Researcher: The target is an endonuclease from Bacteroidota, possibly just one domain of it.

Target sequence: MLAEQEAVLFLTQKGHTILQRNWRFKALEIDIISQIGPYIVFTEVKRISSFSPKALQEKINSVKQTRLMRAAAEYMRIFVTADMEYRFDVICYSKNANPIHIEAAFYPNI

Starting minibinder sequence: QFEKVKIEARADKDFESVELEQLSAVNENGFVDVNITLRDKDGEVTSRDIAVPAKSRIFVSNKLVQ

Backbone model:
Amino acid sequence: MLAEQEAVLFLTQKGHTILQRNWRFKALEIDIISQIGPYIVFTEVKRISSFSPKALQEKINSVKQTRLMRAAAEYMRIFVTADMEYRFDVICYSKNANPIHIEAAFYPNI
Amino acid sequence: QFEKVKIEARADKDFESVELEQLSAVNENGFVDVNITLRDKDGEVTSRDIAVPAKSRIFVSNKLVQ
Repeated sequence: MLAEQEAVLFLTQKGHTILQRNWRFKALEIDIISQIGPYIVFTEVKRISSFSPKALQEKINSVKQTRLMRAAAEYMRIFVTADMEYRFDVICYSKNANPIHIEAAFYPNI
Repeated sequence: QFEKVKIEARADKDFESVELEQLSAVNENGFVDVNITLRDKDGEVTSRDIAVPAKSRIFVSNKLVQ
């Protein structure tokens, strides 16, 4: 997906190290997994028709947050041996508009 | 009028500035309405209202995806 490729370049430019793309474990899938500083970052890339309060909220709420958090927990358990923090980001893309990166878009339930 | 939450906005270095104004309280889904005002280096100003999760941080990229 072109938006995912642009998101990877964007995250790399911001200093992220890309660990995985389209990581799938069983029925769980994460668009981008990266690291920046003390954080492992799980990023979902979303396309919206236009930026507006209603459209952005609807798109973010459509993320299967429980499934994403479960996939992230499995990734951390399997591949991360250090005691690192993690967070969930969303990158929203719309044609002819500057993309918006929402850092810490939702928080894990521990 | 309503409780202010801690939300910040940043923009790519190619922009002159970005400002964020909270427009609403946190709603029942955990979102807050904000205005983002972006000024480029030519002095052009754009402004838009969006809803973002409370406690999030907003970064506006300079990359236009065709």

Modeller: All structures and binding effects here are computational predictions, with no experimental measurements behind them.

Researcher: The first step changes the binder's lysine 55 to valine. What does the lysine touch?

Modeller: From its loop, it rests against the target's Tyr107, with a backbone hydrogen bond. The variant comes out behind in the prediction, so the starting design remains the parent. Valine only grazes the target's Ala104, and the binder's Leu64 and Val65 lose contacts too. Losing Tyr107 may be part of the cost.

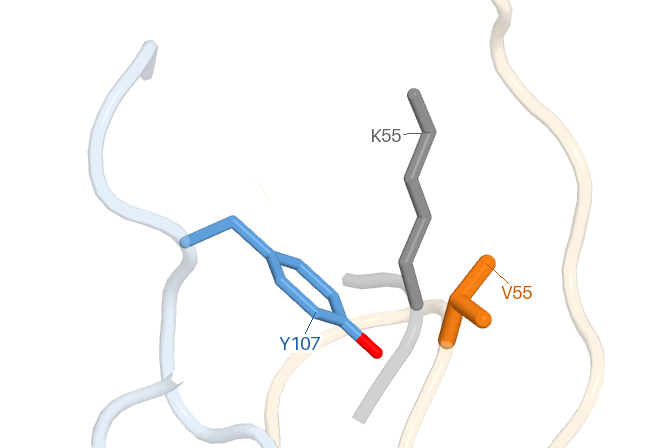
Lysine 55 to valine near the target's Tyr107, with the old side chain gray, the new one orange and target residues blue. Throughout, dashed lines are the polar contacts of just the one model drawn; some don't hold up in repeat predictions, and the text doesn't count them.

Researcher: What about asparagine 62 to leucine?

Modeller: This loop asparagine only brushes the target's Asn98. Computed binding goes down sharply, and the substitution is dropped. No reliable pose emerges. So faint a contact cannot explain that, though asparagine may support a loop shape that leucine disfavors.

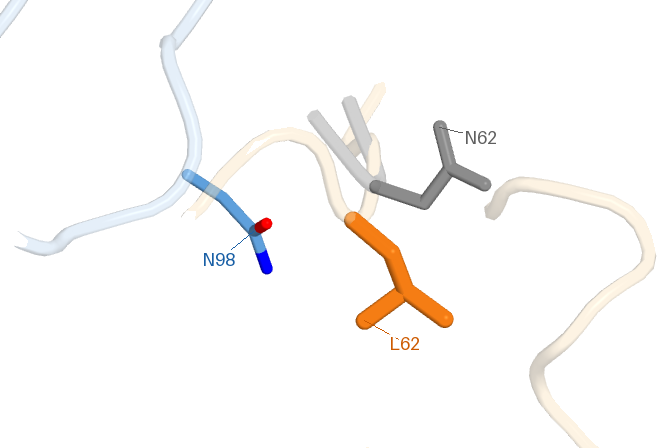
Asparagine 62 to leucine beside the target's Asn98.

Researcher: And leucine 64 to alanine, in the same loop?

Modeller: The leucine lies against the target's Ala97 and Asn98. Predicted affinity is about the same, and the parent stays. Alanine lightly touches the target's Glu6, Tyr93 and Pro99, suggesting that the larger side chain contributes little here.

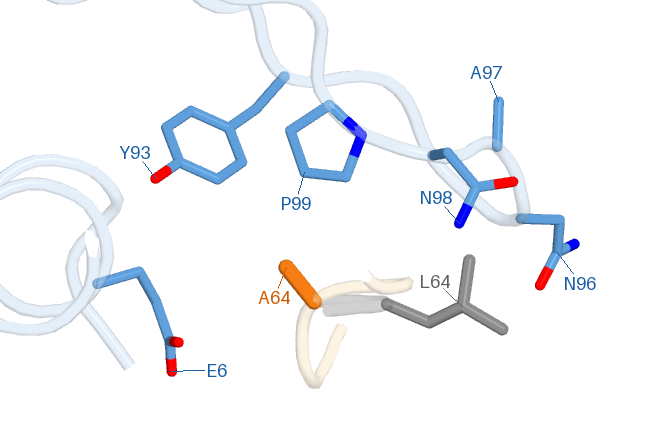
Leucine 64 to alanine near the target's Glu6, Tyr93, Ala97, Asn98 and Pro99.

Researcher: Next is arginine 48 to isoleucine, on the binder's fourth strand.

Modeller: The arginine leans on the target's Phe51. This variant is predicted to bind more tightly and becomes the parent. Isoleucine keeps Phe51 and also reaches the target's Ile100. A branched hydrocarbon probably suits those nonpolar neighbors better than a charged group, which is costly to shield from water.

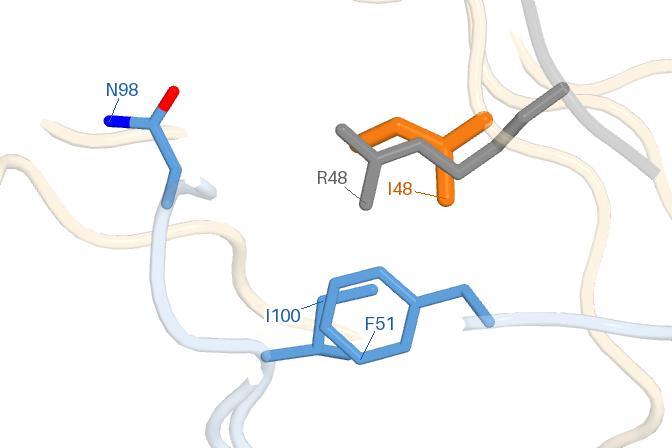
Arginine 48 to isoleucine near the target's Phe51 and Ile100.

Researcher: How does lysine 55 to arginine fare together with phenylalanine 59 to isoleucine?

Modeller: Lys55 contacts the target's Tyr107. Phe59, on the fifth strand, meets the target's Phe10 and Lys14 and pairs backbones with its His101. Predicted affinity is much lower, so neither is kept. The backbone hydrogen bonds survive, but Arg55 no longer packs against Tyr107, and Ile59 exchanges Phe10 for the target's Glu103. The binder's Ile58 and Ser61 also lose packing. Neither substitution can be blamed separately.

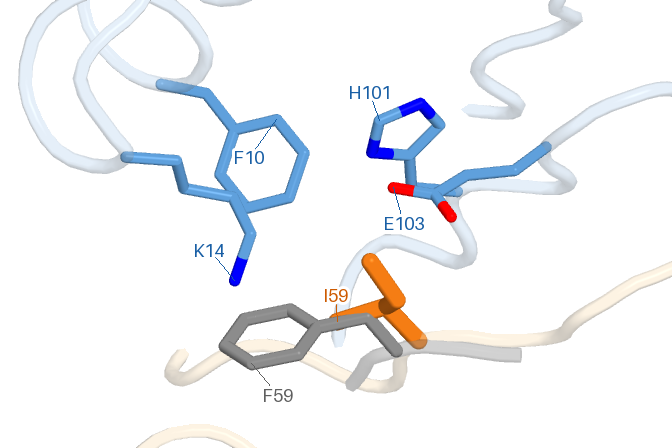
Phenylalanine 59 to isoleucine among the target's Phe10, Lys14, His101 and Glu103.

Researcher: What happens with alanine 51 to valine plus proline 53 to tryptophan?

Modeller: The binder's Ala51 touches the target's Pro53, with a hydrogen bond between backbones, while the binder's own Pro53 sits against the target's Ala105. The pair comes out far behind in the prediction and is discarded. Tryptophan reaches the target's Phe106 and Tyr107, but the pose shifts. Val51 loses the alanine's contacts, the binder's Arg10 loses its salt bridge to the target's Glu103, and its Asn27 and Phe31 let go of the target's Gln57. The added bulk may push the binder out of place.

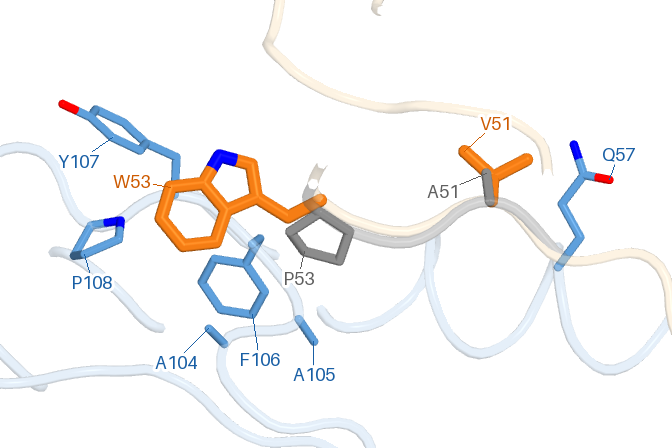
Proline 53 to tryptophan and alanine 51 to valine near the target's Gln57, Ala105, Phe106 and Tyr107, with the old binder overlaid on the new pose.

Researcher: Then comes alanine 54 to proline with serine 61 to leucine.

Modeller: Both are in loops. Ala54 has no lasting target contact, whereas Ser61 touches the target's Phe10 and Pro99 and has backbone hydrogen bonds with its Asn98 and Pro99. Computed binding goes up, making this the new parent. Leucine preserves those interactions and adds the target's His101, plausibly covering the surrounding rings more fully. Proline makes no steady contact but could stiffen its loop, so the credit cannot be divided.

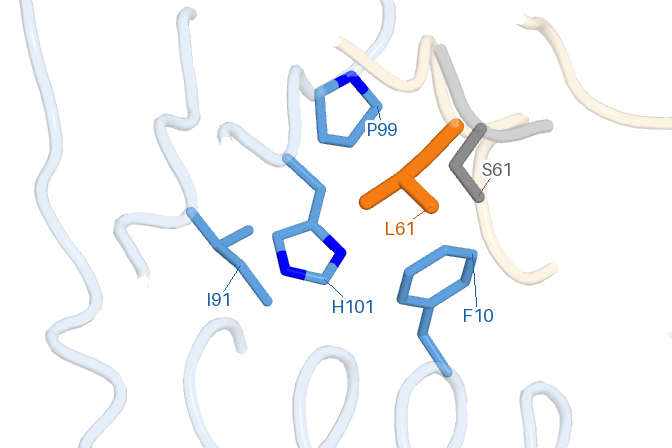
Serine 61 to leucine near the target's Phe10, Ile91, Pro99 and His101.

Researcher: What does leucine 20 to valine do, on the second strand?

Modeller: Leu20 has no stable contact with the target. The variant is predicted to bind more weakly, and the parent stands. Valine makes no such contact either, although contacts along the binder's fourth strand rearrange. The interface gives no clear explanation, but packing within the binder might be affected.

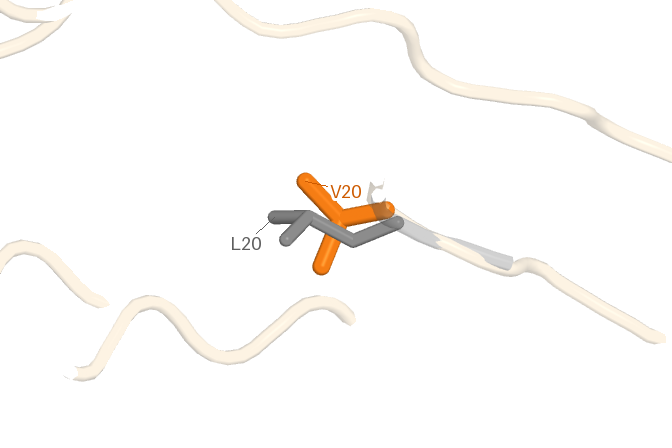
Leucine 20 to valine, with no target residue near enough to draw.

Researcher: And phenylalanine 15 to tyrosine?

Modeller: This loop residue just skims the target's Asn98. Predicted affinity is far lower, so phenylalanine stays. Tyrosine does gain a hydrogen bond to Asn98, and the contacts do not account for so large a fall. The site may prefer a wholly nonpolar side chain.

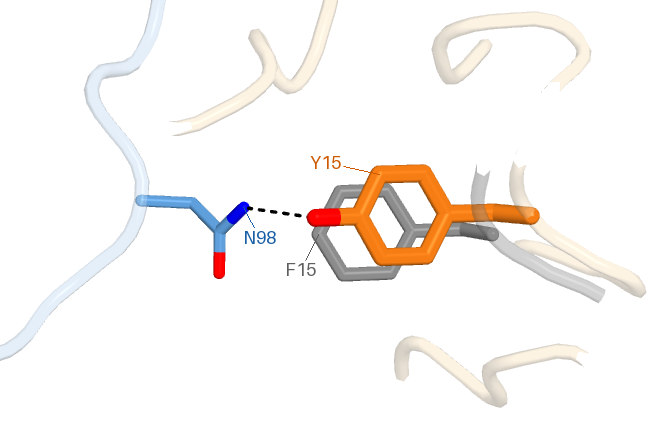
Phenylalanine 15 to tyrosine beside the target's Asn98.

Researcher: How about valine 60 to leucine, on the fifth strand?

Modeller: The binder's valine nestles against the target's Asn98. Computed binding goes down steeply, and the parent is unchanged. Leucine contacts the target's Ile100 instead. Valine branches close to the backbone and favors strands, so it may hold this segment in a better shape for pairing with the target.

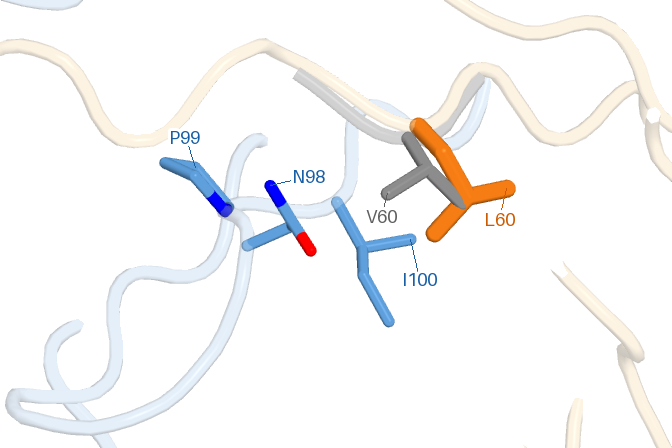
Valine 60 to leucine near the target's Asn98, Pro99 and Ile100.

Researcher: The next step combines proline 53 to lysine, lysine 55 to glycine and serine 56 to alanine.

Modeller: In this binder loop, Pro53 contacts the target's Ala105, Lys55 now has no steady partner, and Ser56 grazes the target from Ile102 to Ala105. The combination comes out ahead in the prediction and is carried forward. Lys53 hydrogen bonds to the target's Gln65, while Gly55 and Ala56 touch only lightly. The binder's Asp49 also gains backbone pairing with the target's Ser52. Lysine's reach and glycine's flexibility may both help, but neither is isolated.

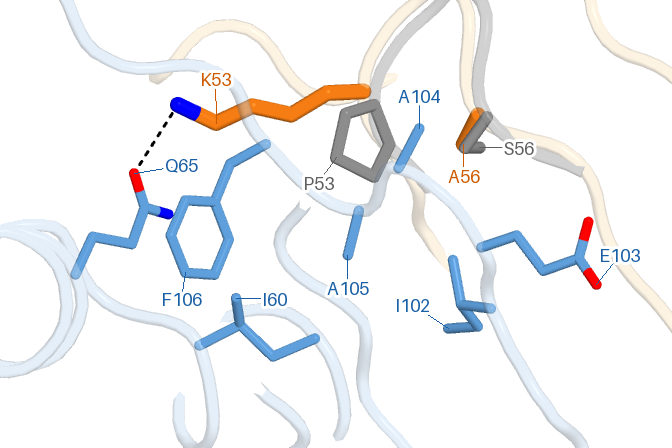
Proline 53 to lysine and serine 56 to alanine near the target's Gln65 and Ile102 through Phe106.

Researcher: What follows from phenylalanine 31 to alanine?

Modeller: The ring, on the third strand, covers the target's Gln57 and Ile60. Predicted affinity is lower, and Phe31 is retained. Alanine hardly reaches Gln57, and the binder's Asn27 loses its hydrogen bond to that glutamine. The ring probably both buries surface and steadies the neighboring polar contact.

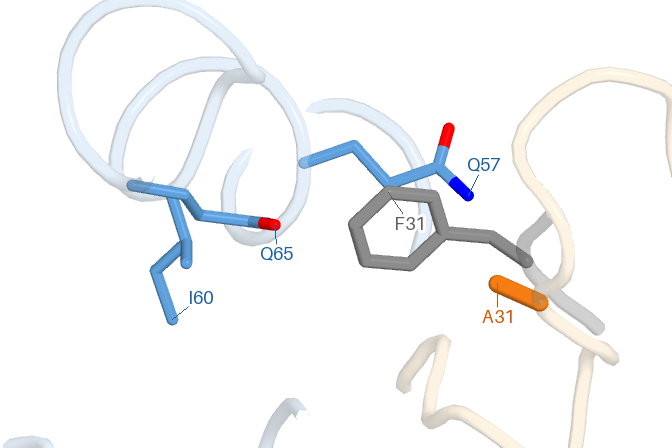
Phenylalanine 31 to alanine near the target's Gln57 and Ile60.

Researcher: And aspartate 49 to glutamate with phenylalanine 59 to leucine?

Modeller: Asp49 pairs backbones with the target's Ser52 and touches its Pro53. Phe59 pairs with the target's His101 and leans on its Lys14. Computed binding is essentially level, so the parent stays. Both backbone pairings persist. Leucine loses Lys14, but the binder's Asp12 gains a salt bridge to it, perhaps compensating. The ring seems dispensable in this combination.

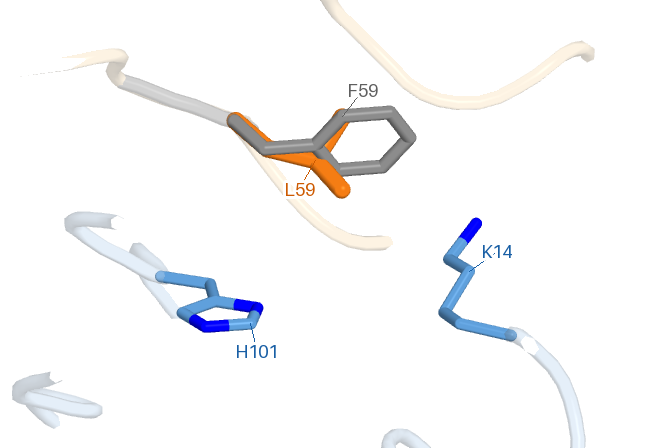
Phenylalanine 59 to leucine near the target's Lys14 and His101.

Researcher: What about arginine 57 to glycine with leucine 64 to methionine?

Modeller: Arg57, though near the target's positive Arg87, engages its Glu103 through a salt bridge, packing and backbone pairing. Leu64 now lies on the target's helix at Glu6, Leu9 and Phe10. The variant is predicted to bind far more weakly and is set aside. Its pose is different: Gly57 holds nothing steadily, and Met64 meets the target's Phe10, Ile91 and Pro99. Since alanine was tolerated at 64, losing the arginine is the likelier cause, though that is unproven.

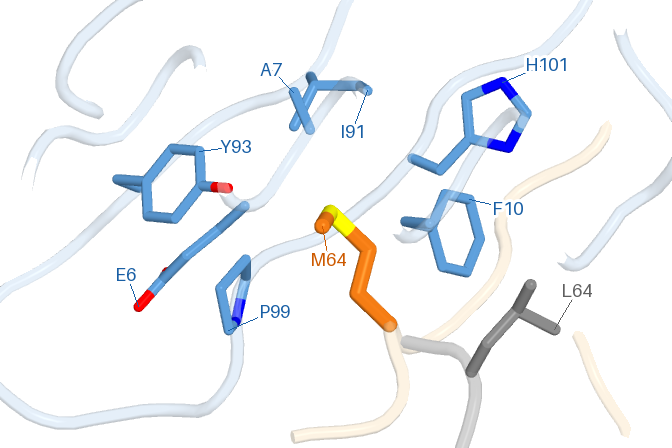
Leucine 64 to methionine near the target's Phe10, Ile91 and Pro99, with the old binder overlaid on the new pose.

Researcher: How do phenylalanine 15 to glutamate and lysine 53 to asparagine fare together?

Modeller: Phe15 brushes the target's Asn98, and Lys53 hydrogen bonds to its Gln65. They come out far behind in the prediction, and both are dropped. Glu15 has no lasting contact, while the shorter Asn53 bonds to the backbone of the target's Ala105 instead. Either could matter, although the tyrosine result also suggests that position 15 dislikes polar groups.

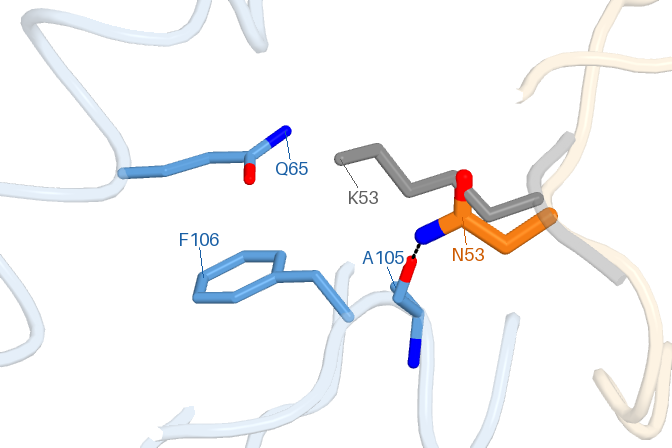
Lysine 53 to asparagine near the target's Gln65 and Ala105.

Researcher: Next are aspartate 49 to phenylalanine, alanine 56 to asparagine and phenylalanine 59 to asparagine.

Modeller: Asp49 contacts the target's Ser52 and Pro53, Ala56 skims its Ile102 to Ala104, and Phe59 meets its Lys14 and His101. Computed binding goes down, leaving the parent in place. The asparagines add hydrogen bonds to the target's His101, Glu103 and Ala104. However, the Ser52 pairing disappears, and the binder's Ile48, Ile50 and Val52 lose nonpolar contacts. The polar gains apparently fail to repay those losses.

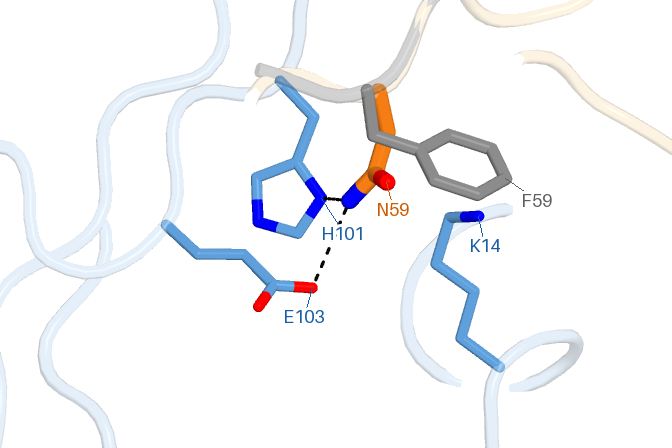
Phenylalanine 59 to asparagine near the target's Lys14, His101 and Glu103.

Researcher: And leucine 64 to tyrosine?

Modeller: The leucine rests on the target's Glu6, Leu9 and Phe10. Predicted affinity is roughly unchanged, so the parent stands. Tyrosine finds no steady contact, again suggesting that this position carries little of the interface.

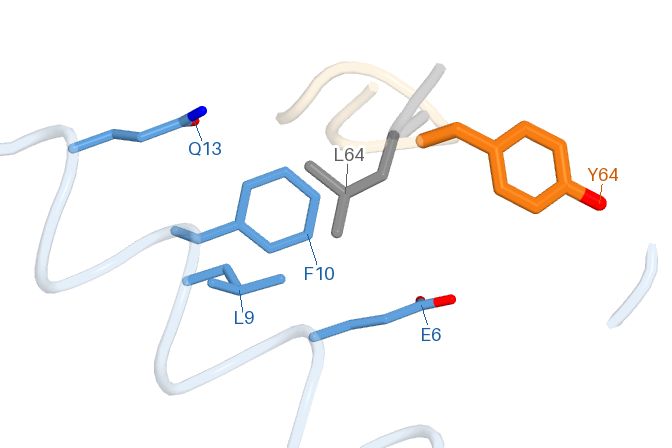
Leucine 64 to tyrosine near the target's Glu6, Leu9, Phe10 and Gln13.

Researcher: What about asparagine 29 to threonine, phenylalanine 31 to asparagine and isoleucine 58 to glycine together?

Modeller: Asn29 grazes the target's Gln57, Phe31 covers its Gln57 and Ile60, and Ile58 lightly touches its Ile100 and His101. The variant is predicted to bind much more weakly and is not kept. No trustworthy pose is found. Removing the ring and putting glycine in the fifth strand could each contribute.

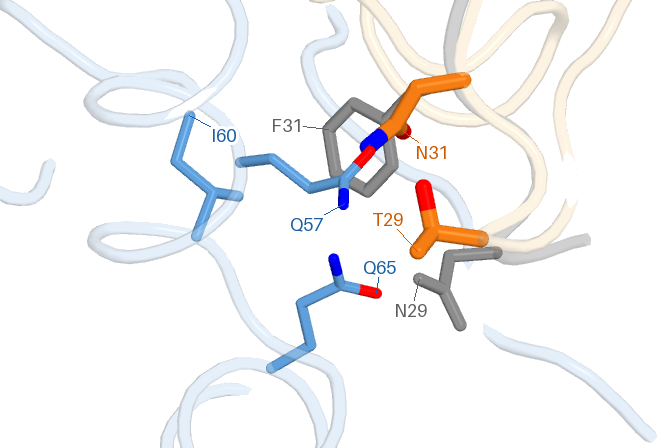
Phenylalanine 31 to asparagine and asparagine 29 to threonine near the target's Gln57, Ile60 and Gln65, with the variant overlaid on the parent's pose.

Researcher: Which design is best overall?

Modeller: The one carrying Ile48, Lys53, Pro54, Gly55, Ala56 and Leu61. Its predicted affinity is far higher than the starting design's, and its interface is modelled with confidence.

Final sequence: QFEKVKIEARADKDFESVELEQLSAVNENGFVDVNITLRDKDGEVTSIDIAVKPGARIFVLNKLVQ

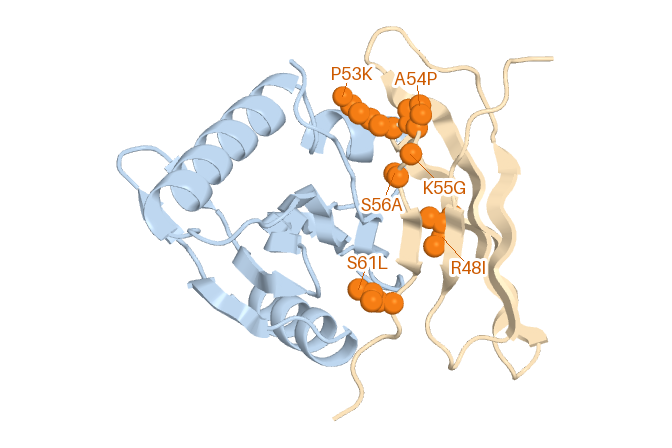
The final complex, with the target pale blue, the binder pale orange and side chains that differ from the start as orange spheres.

Researcher: So what does this target want from a binder?

Modeller: The predictions favor backbone pairing from binder positions 57, 59 and 61 to the target's Glu103, His101 and Pro99, and from 49 to its Ser52. They favor nonpolar side chains at 48, 50 and 52 against the target's Phe51, Leu56, Ile100 and Ile102, a ring at 31 over its Gln57 and Ile60, and valine at 60. Leu61 by the target's Phe10, Lys53 reaching its Gln65 and Arg57 bridging to its Glu103 also look useful, though each was changed only alongside other positions.

Position 64 appears tolerant. The predictions disfavor added bulk at 51 and 53 together, polar groups at 15, and trading nonpolar packing for hydrogen bonds. They also favor leaving the binder's Leu20 and Asn62 alone, despite their having little or no contact with the target.